# Reading an antibody interface on YlxQ, one substitution at a time

The target is YlxQ, a putative ribosomal protein from Eubacteriales. The site is a mostly helical surface where hydrophobic side chains lie among charged and polar ones, and the binder is an antibody Fv made of VH and VL domains.

Target sequence: MDRIYSLLGLAKKAGQLLSGDETCERAIKSGKSVLVIVAEDASENTKDKFKSMCVFRDISYRVYGEKLELGRCTGKEIRSVISIQSKDFKNGLLKLIDNQINESGGEGIG

Starting design: VH: QVQLVQSGAEVKKPGASVKVSCKAFGYTLTLHIIHWVRQAPGQGLEWVGWIHPGLGFTNYAQKFQGRVTMTRDTSISTAYMELSRLRSDDTAVYYCARRLRGKPFLDIWGQGTMVTVSS VL: DIQMTQSPSSVSASVGDRVTIACRASESVRTDLNWYQQRPGKAPQLLIYAADTLHSGVPSRFSGSGSGTDFTLTINSLQPEDFATYYCQQLYDMKSTFGGGTKLEIK

The predicted pose of the binder on its target:
Amino acid sequence: MDRIYSLLGLAKKAGQLLSGDETCERAIKSGKSVLVIVAEDASENTKDKFKSMCVFRDISYRVYGEKLELGRCTGKEIRSVISIQSKDFKNGLLKLIDNQINESGGEGIG
Amino acid sequence: QVQLVQSGAEVKKPGASVKVSCKAFGYTLTLHIIHWVRQAPGQGLEWVGWIHPGLGFTNYAQKFQGRVTMTRDTSISTAYMELSRLRSDDTAVYYCARRLRGKPFLDIWGQGTMVTVSS
Amino acid sequence: DIQMTQSPSSVSASVGDRVTIACRASESVRTDLNWYQQRPGKAPQLLIYAADTLHSGVPSRFSGSGSGTDFTLTINSLQPEDFATYYCQQLYDMKSTFGGGTKLEIK
Repeated sequence: MDRIYSLLGLAKKAGQLLSGDETCERAIKSGKSVLVIVAEDASENTKDKFKSMCVFRDISYRVYGEKLELGRCTGKEIRSVISIQSKDFKNGLLKLIDNQINESGGEGIG
Repeated sequence: QVQLVQSGAEVKKPGASVKVSCKAFGYTLTLHIIHWVRQAPGQGLEWVGWIHPGLGFTNYAQKFQGRVTMTRDTSISTAYMELSRLRSDDTAVYYCARRLRGKPFLDIWGQGTMVTVSS
Repeated sequence: DIQMTQSPSSVSASVGDRVTIACRASESVRTDLNWYQQRPGKAPQLLIYAADTLHSGVPSRFSGSGSGTDFTLTINSLQPEDFATYYCQQLYDMKSTFGGGTKLEIK
């Protein structure tokens, strides 16, 4: 099992993960969100919407995972967007996501 | 002294474009979103959009989508708003305003740039 | 988009009067509601942010209240310099909107 999806499941069980377009939008606007993850297979409109919202509020934003897998981690069938409310879960998730992006996205600096 | 200083008044013909500059003094441009707001003669304030100068991300009012472009040059601490395919109802004073990072308000405004569109 | 409705559109008042100006949002903006003062020929200036917090240097005769959809600006004991146009603004949504303005005129 992917360590990132396992940590997302733990965040859900801890009450620190919200999911769904409208729910995440409300969490962002109310100042509860510290990290937003949008599925890689989400629409361009969804990615652009949440990226802009996060930039506007200085919230960490990542594209990671697929809708089916994000849904399963959150107890839903599919989910395009999730929001993390805990800084501890955010830090753990960013460490794992950013390490995986570096390994797979390997455009060397230098 | 924190301030925003805008470029001078412009007179344009319909169909032309205008590019208004907004230079930041006394703070780091890249840390704070810049909003653009316009005011037609005798009318109220109308929001045009914002740019995050550090990341280059923008968001525009639907009314201006496709006609407005907001950019910046961080090396000279300057934000820009360009409006294309000008019409006479684009005649207005155009303001830039700083949104203080992490706060939902516009604390510093430029002096305004009058753009007149006439045939 | 969140629509901001401001009332009244104009008010005639005398120095020393108390004036209230209303602003209503088409949906909740929580407390992300700001008030600006604009004197003729000048850029707007921030008066109140977060619905009820006075910006630095703003006289205590100004006050704001409200949350959600209904907000009020109150000016106690009007001074000559207070005759201007007042705008509310929401910055709750990333597409900001302004109220239509309230022009405060000397009677």

Residues are numbered sequentially along each chain, not by an antibody scheme. The site includes the target's helical residues K51, S52, M53, V55, F56 and R57, the loop residue D58, and K29 and S30 from another helical stretch.

Nothing here is measured in a laboratory: the structures and the effects on binding are all computed predictions. Each step makes one substitution in the incumbent, the best design so far, and compares the two.

## 1. VL R30S

What happens when VL R30S shortens an arginine in CDR-L1? The variant scores below the starting design, which remains the incumbent. The arginine rests against target S30. The serine variant cannot be placed on the target with confidence, so losing that contact is only a possible explanation.

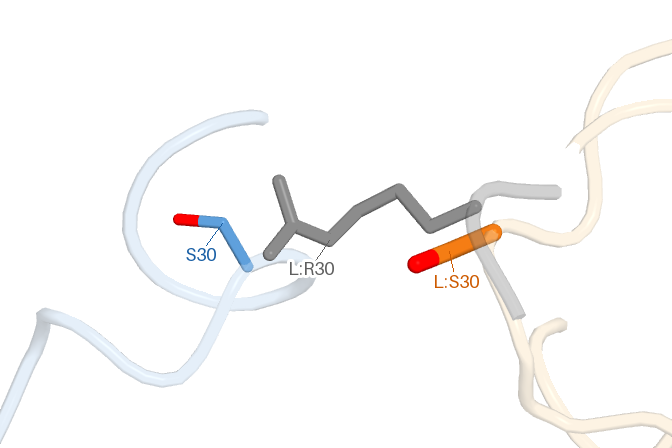
VL R30S is shown near target S30, with the old side chain in gray, the new one in orange and the target in blue. The close-ups each come from a single predicted structure, whose polar contacts are dashed; the text goes by what most predictions agree on, which may be fewer bonds.

## 2. VH F57V

How does VH F57V, a smaller hydrophobic residue in CDR-H2, fare? It scores far above the incumbent and takes its place. Phenylalanine touches target K51 and V55, whereas valine keeps only V55. Meanwhile VH W50 gains a contact with target S52, which suggests that the substitution lets this part of VH settle better against the helix.

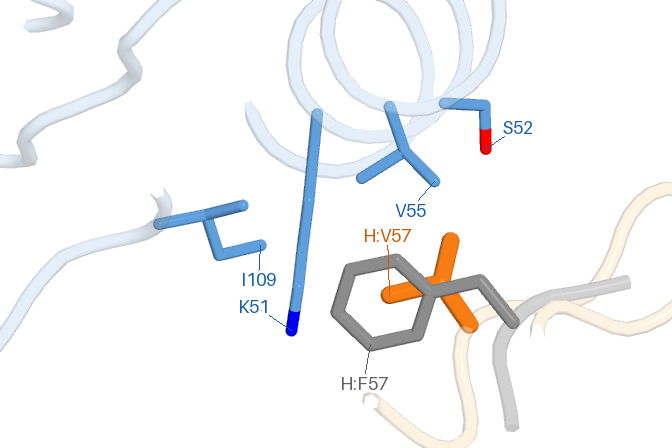
VH F57V is shown with target K51, S52, V55 and I109.

## 3. VL D93N

Does it matter if VL D93N removes a negative charge from CDR-L3? The design scores below the incumbent, so aspartate stays. In the incumbent, the aspartate only grazes target K29 and F56, while asparagine forms a hydrogen bond to K29. Aspartate can, however, form a salt bridge with that lysine, as it does in the starting design, and a neutral amide may be a poor substitute for that attraction.

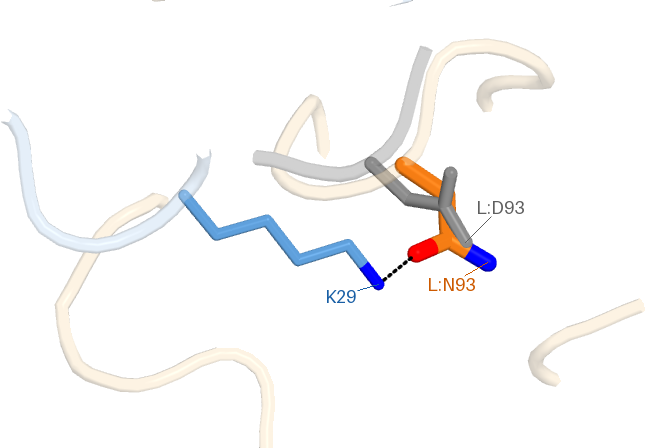
VL D93N is shown beside target K29.

## 4. VH R99Q

What does VH R99Q do in CDR-H3? It scores about level with the incumbent and is not kept. Arginine lies against target F56 and donates a hydrogen bond to its backbone, and glutamine retains only the packing. Salt bridges appear elsewhere, from VL D32 to target R57 and from VL D93 to target K29, and may offset the loss.

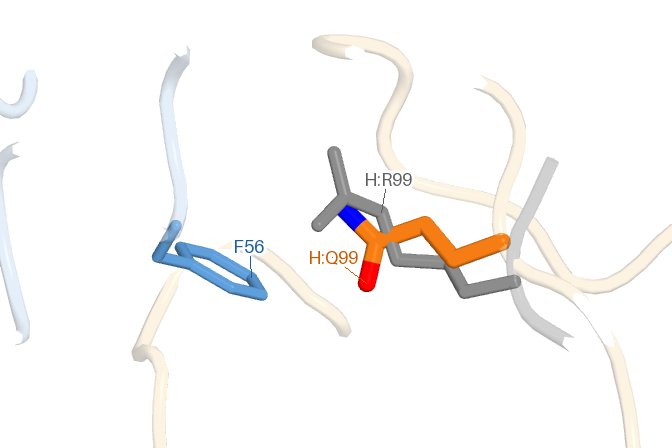
VH R99Q is shown with target F56.

## 5. VH G102M

What comes of giving a CDR-H3 glycine a long side chain, as in VH G102M? The score hardly moves, and glycine stays. Glycine just brushes target D58, while methionine lies against it. A nonpolar side chain probably gains little from meeting a carboxylate.

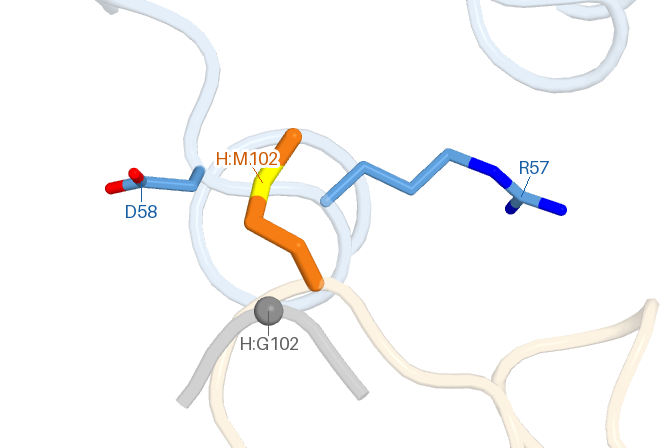
VH G102M is shown with target R57 and D58.

## 6. VH T58E

How does the design respond when VH T58E adds an acid to CDR-H2? It scores much the same, so threonine remains. The threonine's backbone forms a hydrogen bond with target S52, which glutamate only skims. The salt bridge between VL D93 and target K29 returns, perhaps balancing the exchange.

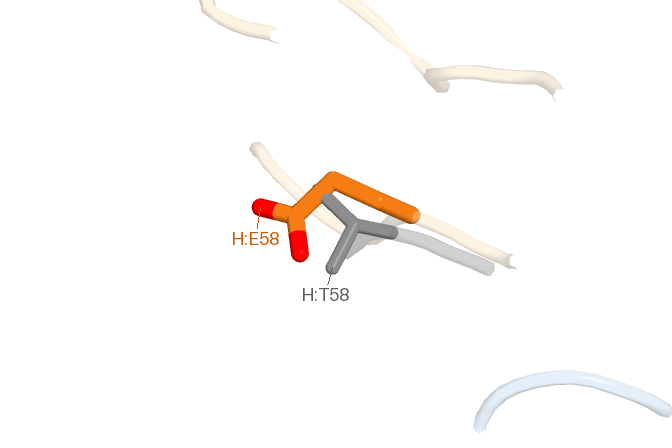
VH T58E is shown with no target residue close enough to draw.

## 7. VL Y92K

What if VL Y92K swaps a CDR-L3 ring for a positive charge? The result scores far below the incumbent and is dropped. The backbone hydrogen bond to target R57 survives, but the tyrosine's packing against target K29 is gone, and VH W50 loses target S52. VL D93 gains its salt bridge to K29 without rescuing the design. A ring probably suits the hydrocarbon stem of K29 better than another lysine does.

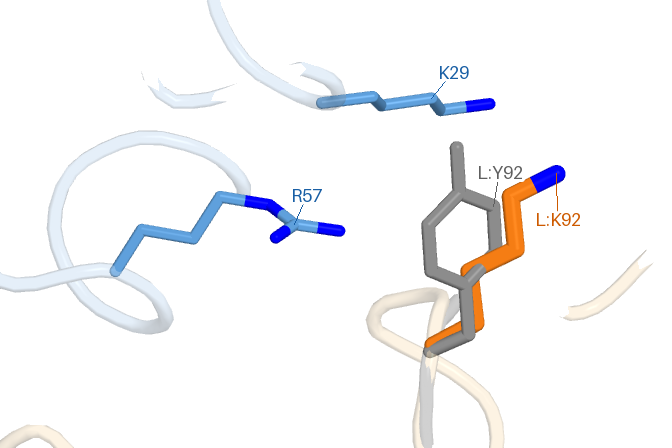
VL Y92K is shown with target K29 and R57.

## 8. VH P104L

Where does VH P104L, in CDR-H3, leave the design? It scores above the incumbent and is carried forward alongside VH F57V. Proline has no lasting contact with the target, but leucine reaches target F56, and the salt bridge from VL D93 to target K29 also forms. Covering more of the aromatic ring is a plausible source of the gain, though removing proline may also let the loop adjust.

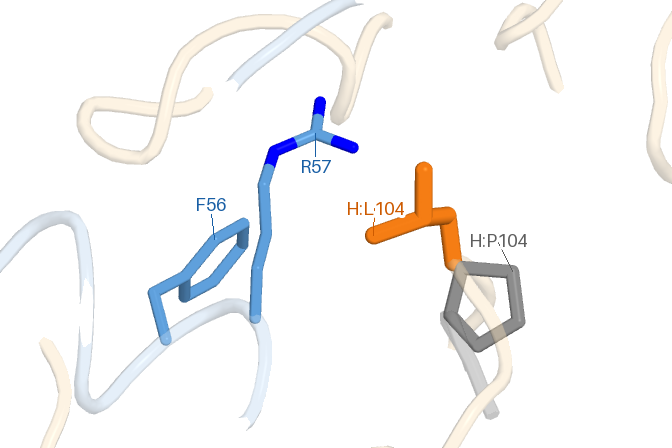
VH P104L is shown with target F56 and R57.

## 9. VH R101K

Does VH R101K, one basic residue for another in CDR-H3, make a difference? The two designs score about alike, and arginine is retained. Both side chains form a salt bridge with target D58, so either seems able to supply the positive charge.

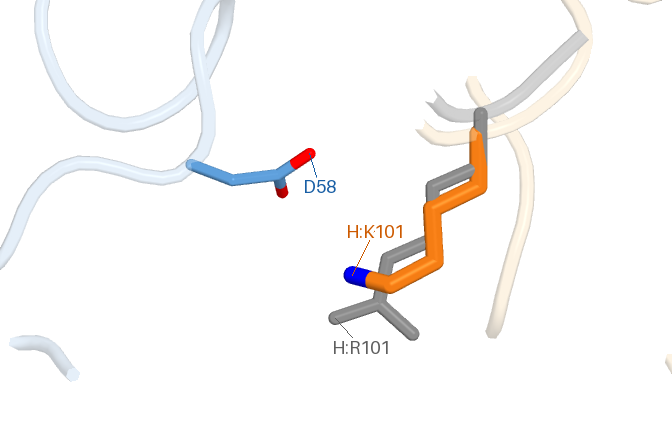
VH R101K is shown beside target D58.

## 10. VH N59D

What follows when VH N59D turns a CDR-H2 amide into an acid? The variant roughly ties with the incumbent and is set aside. Asparagine makes glancing contact with target S52, and aspartate has no steady partner. However, VH V57 now touches S52 and the backbone of VH T58 forms a hydrogen bond to it, so contact seems merely to shift along the loop.

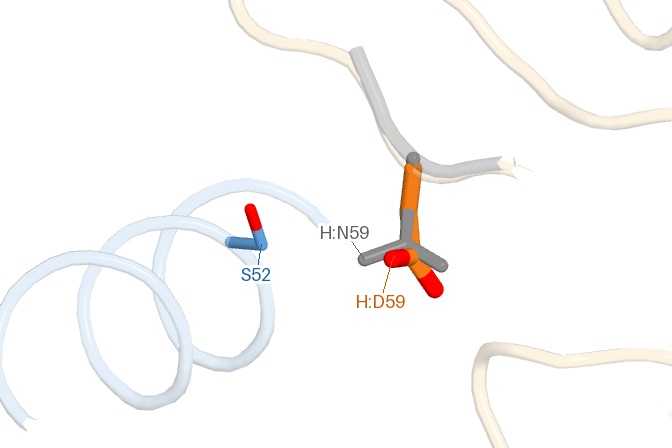
VH N59D is shown near target S52.

## 11. VL Y92D

How does a negative charge in CDR-L3 do, with VL Y92D? It scores far below the incumbent, and tyrosine stays. Tyrosine lies along target K29 and bonds through its backbone to target R57. The aspartate variant yields no reliable binding geometry, so its contacts cannot be read. Since both lysine and aspartate do badly here, the ring's packing probably matters more than charge matching.

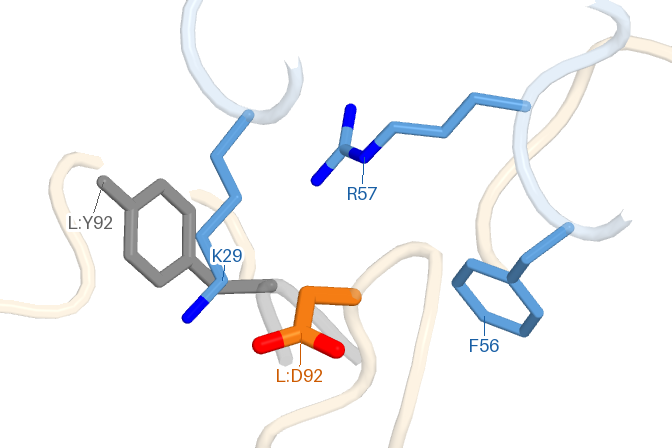
VL Y92D is laid onto the incumbent's pose, with target K29, F56 and R57.

## 12. VH V57W

What does the largest side chain bring to CDR-H2 in VH V57W? The score is essentially unchanged, and valine stays. Valine touches target V55, while tryptophan spreads over D48, K51, S52 and V55 and forms a hydrogen bond to S52. VH L55 also reaches target I109. The wider footprint brings no predicted gain in binding, perhaps because much of the added surface is polar.

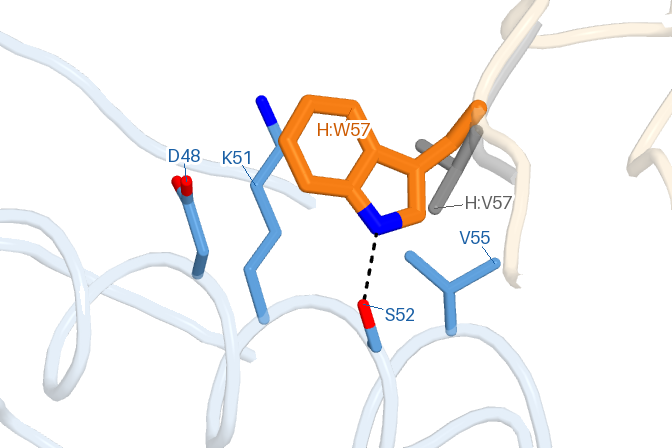
VH V57W is shown with target D48, K51, S52 and V55.

## 13. VL M94L

Is anything changed by VL M94L, a conservative swap in CDR-L3? It scores below the incumbent, so methionine is kept. Both residues touch target S52, M53 and F56. With leucine, though, VH W50 loses target S52, while target D58 gains a salt bridge from VH R99 and a backbone hydrogen bond from VH G102. The branched leucine may fit less easily than flexible methionine and nudge the interface out of place.

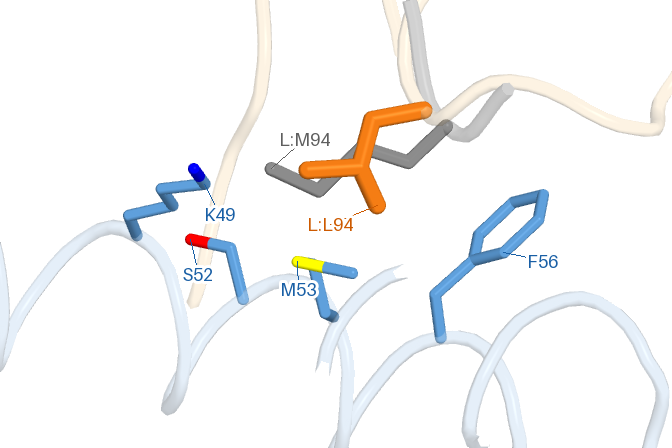
VL M94L is shown with target K49, S52, M53 and F56.

## 14. VH V57F

What happens if VH V57F restores the starting residue in the present background? The reversal scores below the incumbent, and valine holds its place. Phenylalanine touches target K51 as well as V55, but VH W50 loses target S52, mirroring step 2. Size alone cannot be the reason, because tryptophan is tolerated. The likelier distinction is that valine and tryptophan both leave the W50 contact intact.

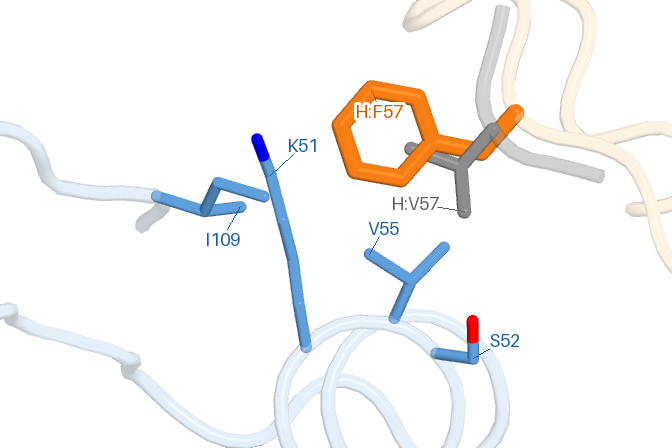
VH V57F is shown with target K51, S52, V55 and I109.

## 15. VH L104K

How does VH L104K, a lysine in CDR-H3, compare? It scores below the incumbent and is not adopted. Leucine nestles against target F56, whereas lysine gives up that contact and brings its positive charge close to target R57. Lost hydrophobic packing and charge repulsion probably both contribute.

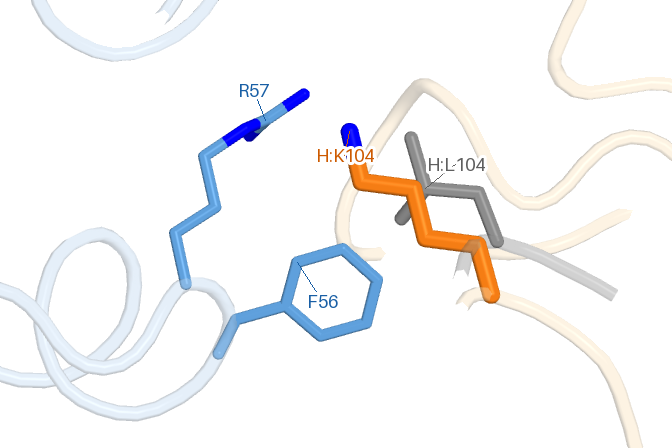
VH L104K is shown with target F56 and R57.

## 16. VH W50I

What is the effect of VH W50I, which makes an aromatic CDR-H2 position aliphatic? The design scores far below the incumbent, so tryptophan remains. Its broad ring spans target S52, V55 and F56, while isoleucine scarcely reaches F56. Around target D58, VH R101 loses its salt bridge, VH R99 gains one and VH G102 adds a backbone hydrogen bond. This polar rearrangement apparently cannot replace the ring's cover over the helix.

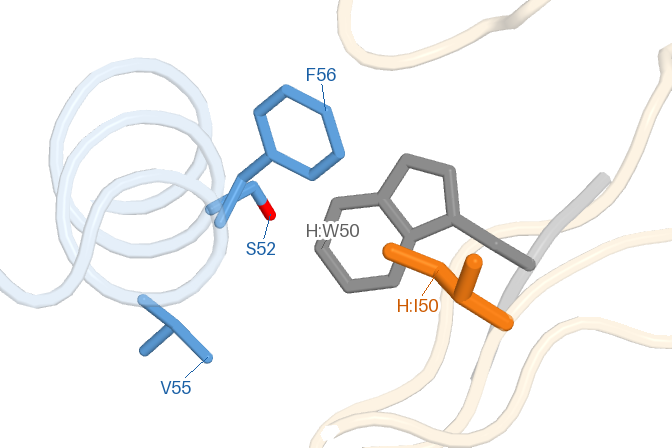
VH W50I is shown with target S52, V55 and F56.

## 17. VH R99Q

How does VH R99Q fare now that VH L104 is present? Once more it scores on a par with the incumbent, and arginine stays. This time glutamine keeps both the packing against target F56 and the hydrogen bond to its backbone. VH R101 also gains packing with target D58, and VH L104 with target R57. The charge at VH position 99 appears dispensable in both backgrounds.

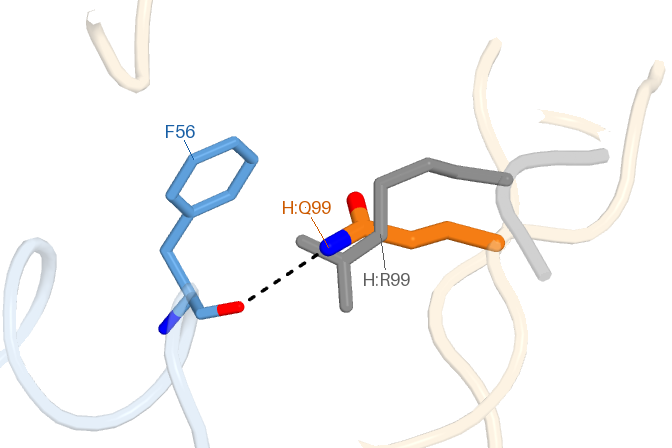
VH R99Q is shown beside target F56.

## 18. VL R30H

What does histidine do in CDR-L1, with VL R30H? It scores about even with the incumbent, which stays as it is. Arginine leans on target S30, while histidine makes no persistent target contact. That contact therefore seems inessential, and the contacts do not explain why serine does worse in step 1.

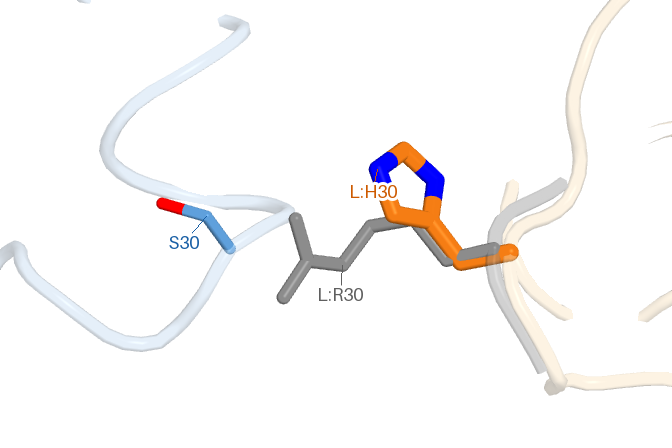
VL R30H is shown near target S30.

## The final design

The best design of the series carries VH F57V/P104L with VL unchanged. It scores far above the start, and its interface is predicted with confidence.

Final design: VH: QVQLVQSGAEVKKPGASVKVSCKAFGYTLTLHIIHWVRQAPGQGLEWVGWIHPGLGVTNYAQKFQGRVTMTRDTSISTAYMELSRLRSDDTAVYYCARRLRGKLFLDIWGQGTMVTVSS VL: DIQMTQSPSSVSASVGDRVTIACRASESVRTDLNWYQQRPGKAPQLLIYAADTLHSGVPSRFSGSGSGTDFTLTINSLQPEDFATYYCQQLYDMKSTFGGGTKLEIK

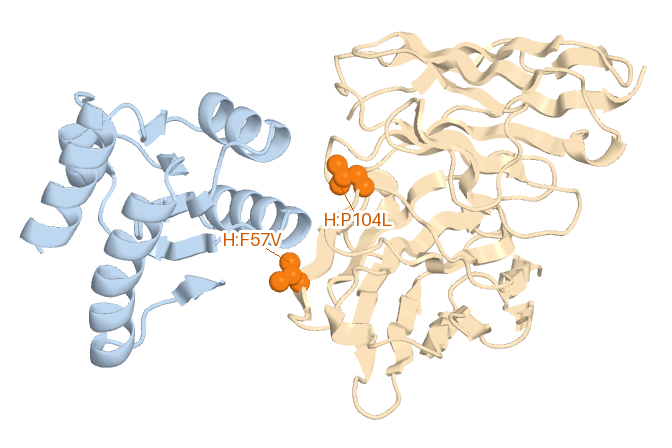
The final complex is shown with the target in pale blue, the binder in pale orange and the side chains of VH F57V/P104L as orange spheres.

## What this target wants from a binder

The predictions favor close hydrophobic cover over target V55 and F56. A broad aromatic ring at VH W50 spans both and reaches target S52. Around F56, they prefer leucine to proline or lysine at VH 104, and methionine to leucine at VL 94. VH I33 and VL L91 also meet F56, and VH H52 and L55 meet V55, though these positions are untested. At VH 57, valine is enough and tryptophan is tolerated, but phenylalanine is disfavored.

At the rim, the predictions favor tyrosine at VL 92 and an acid at VL 93 for target K29, and either arginine or lysine at VH 101 for target D58. VH 99 accepts arginine or glutamine, and VL 30 accepts arginine or histidine but does worse with serine.

The changes to avoid are trading the ring of VH W50 for a smaller aliphatic group, replacing VL Y92 with a charged residue of either sign, and placing a positive charge at VH 104 beside target R57. Extra contact with the polar rim does little by itself for predicted binding, so the fit around V55 and F56 and the ring against K29 come first.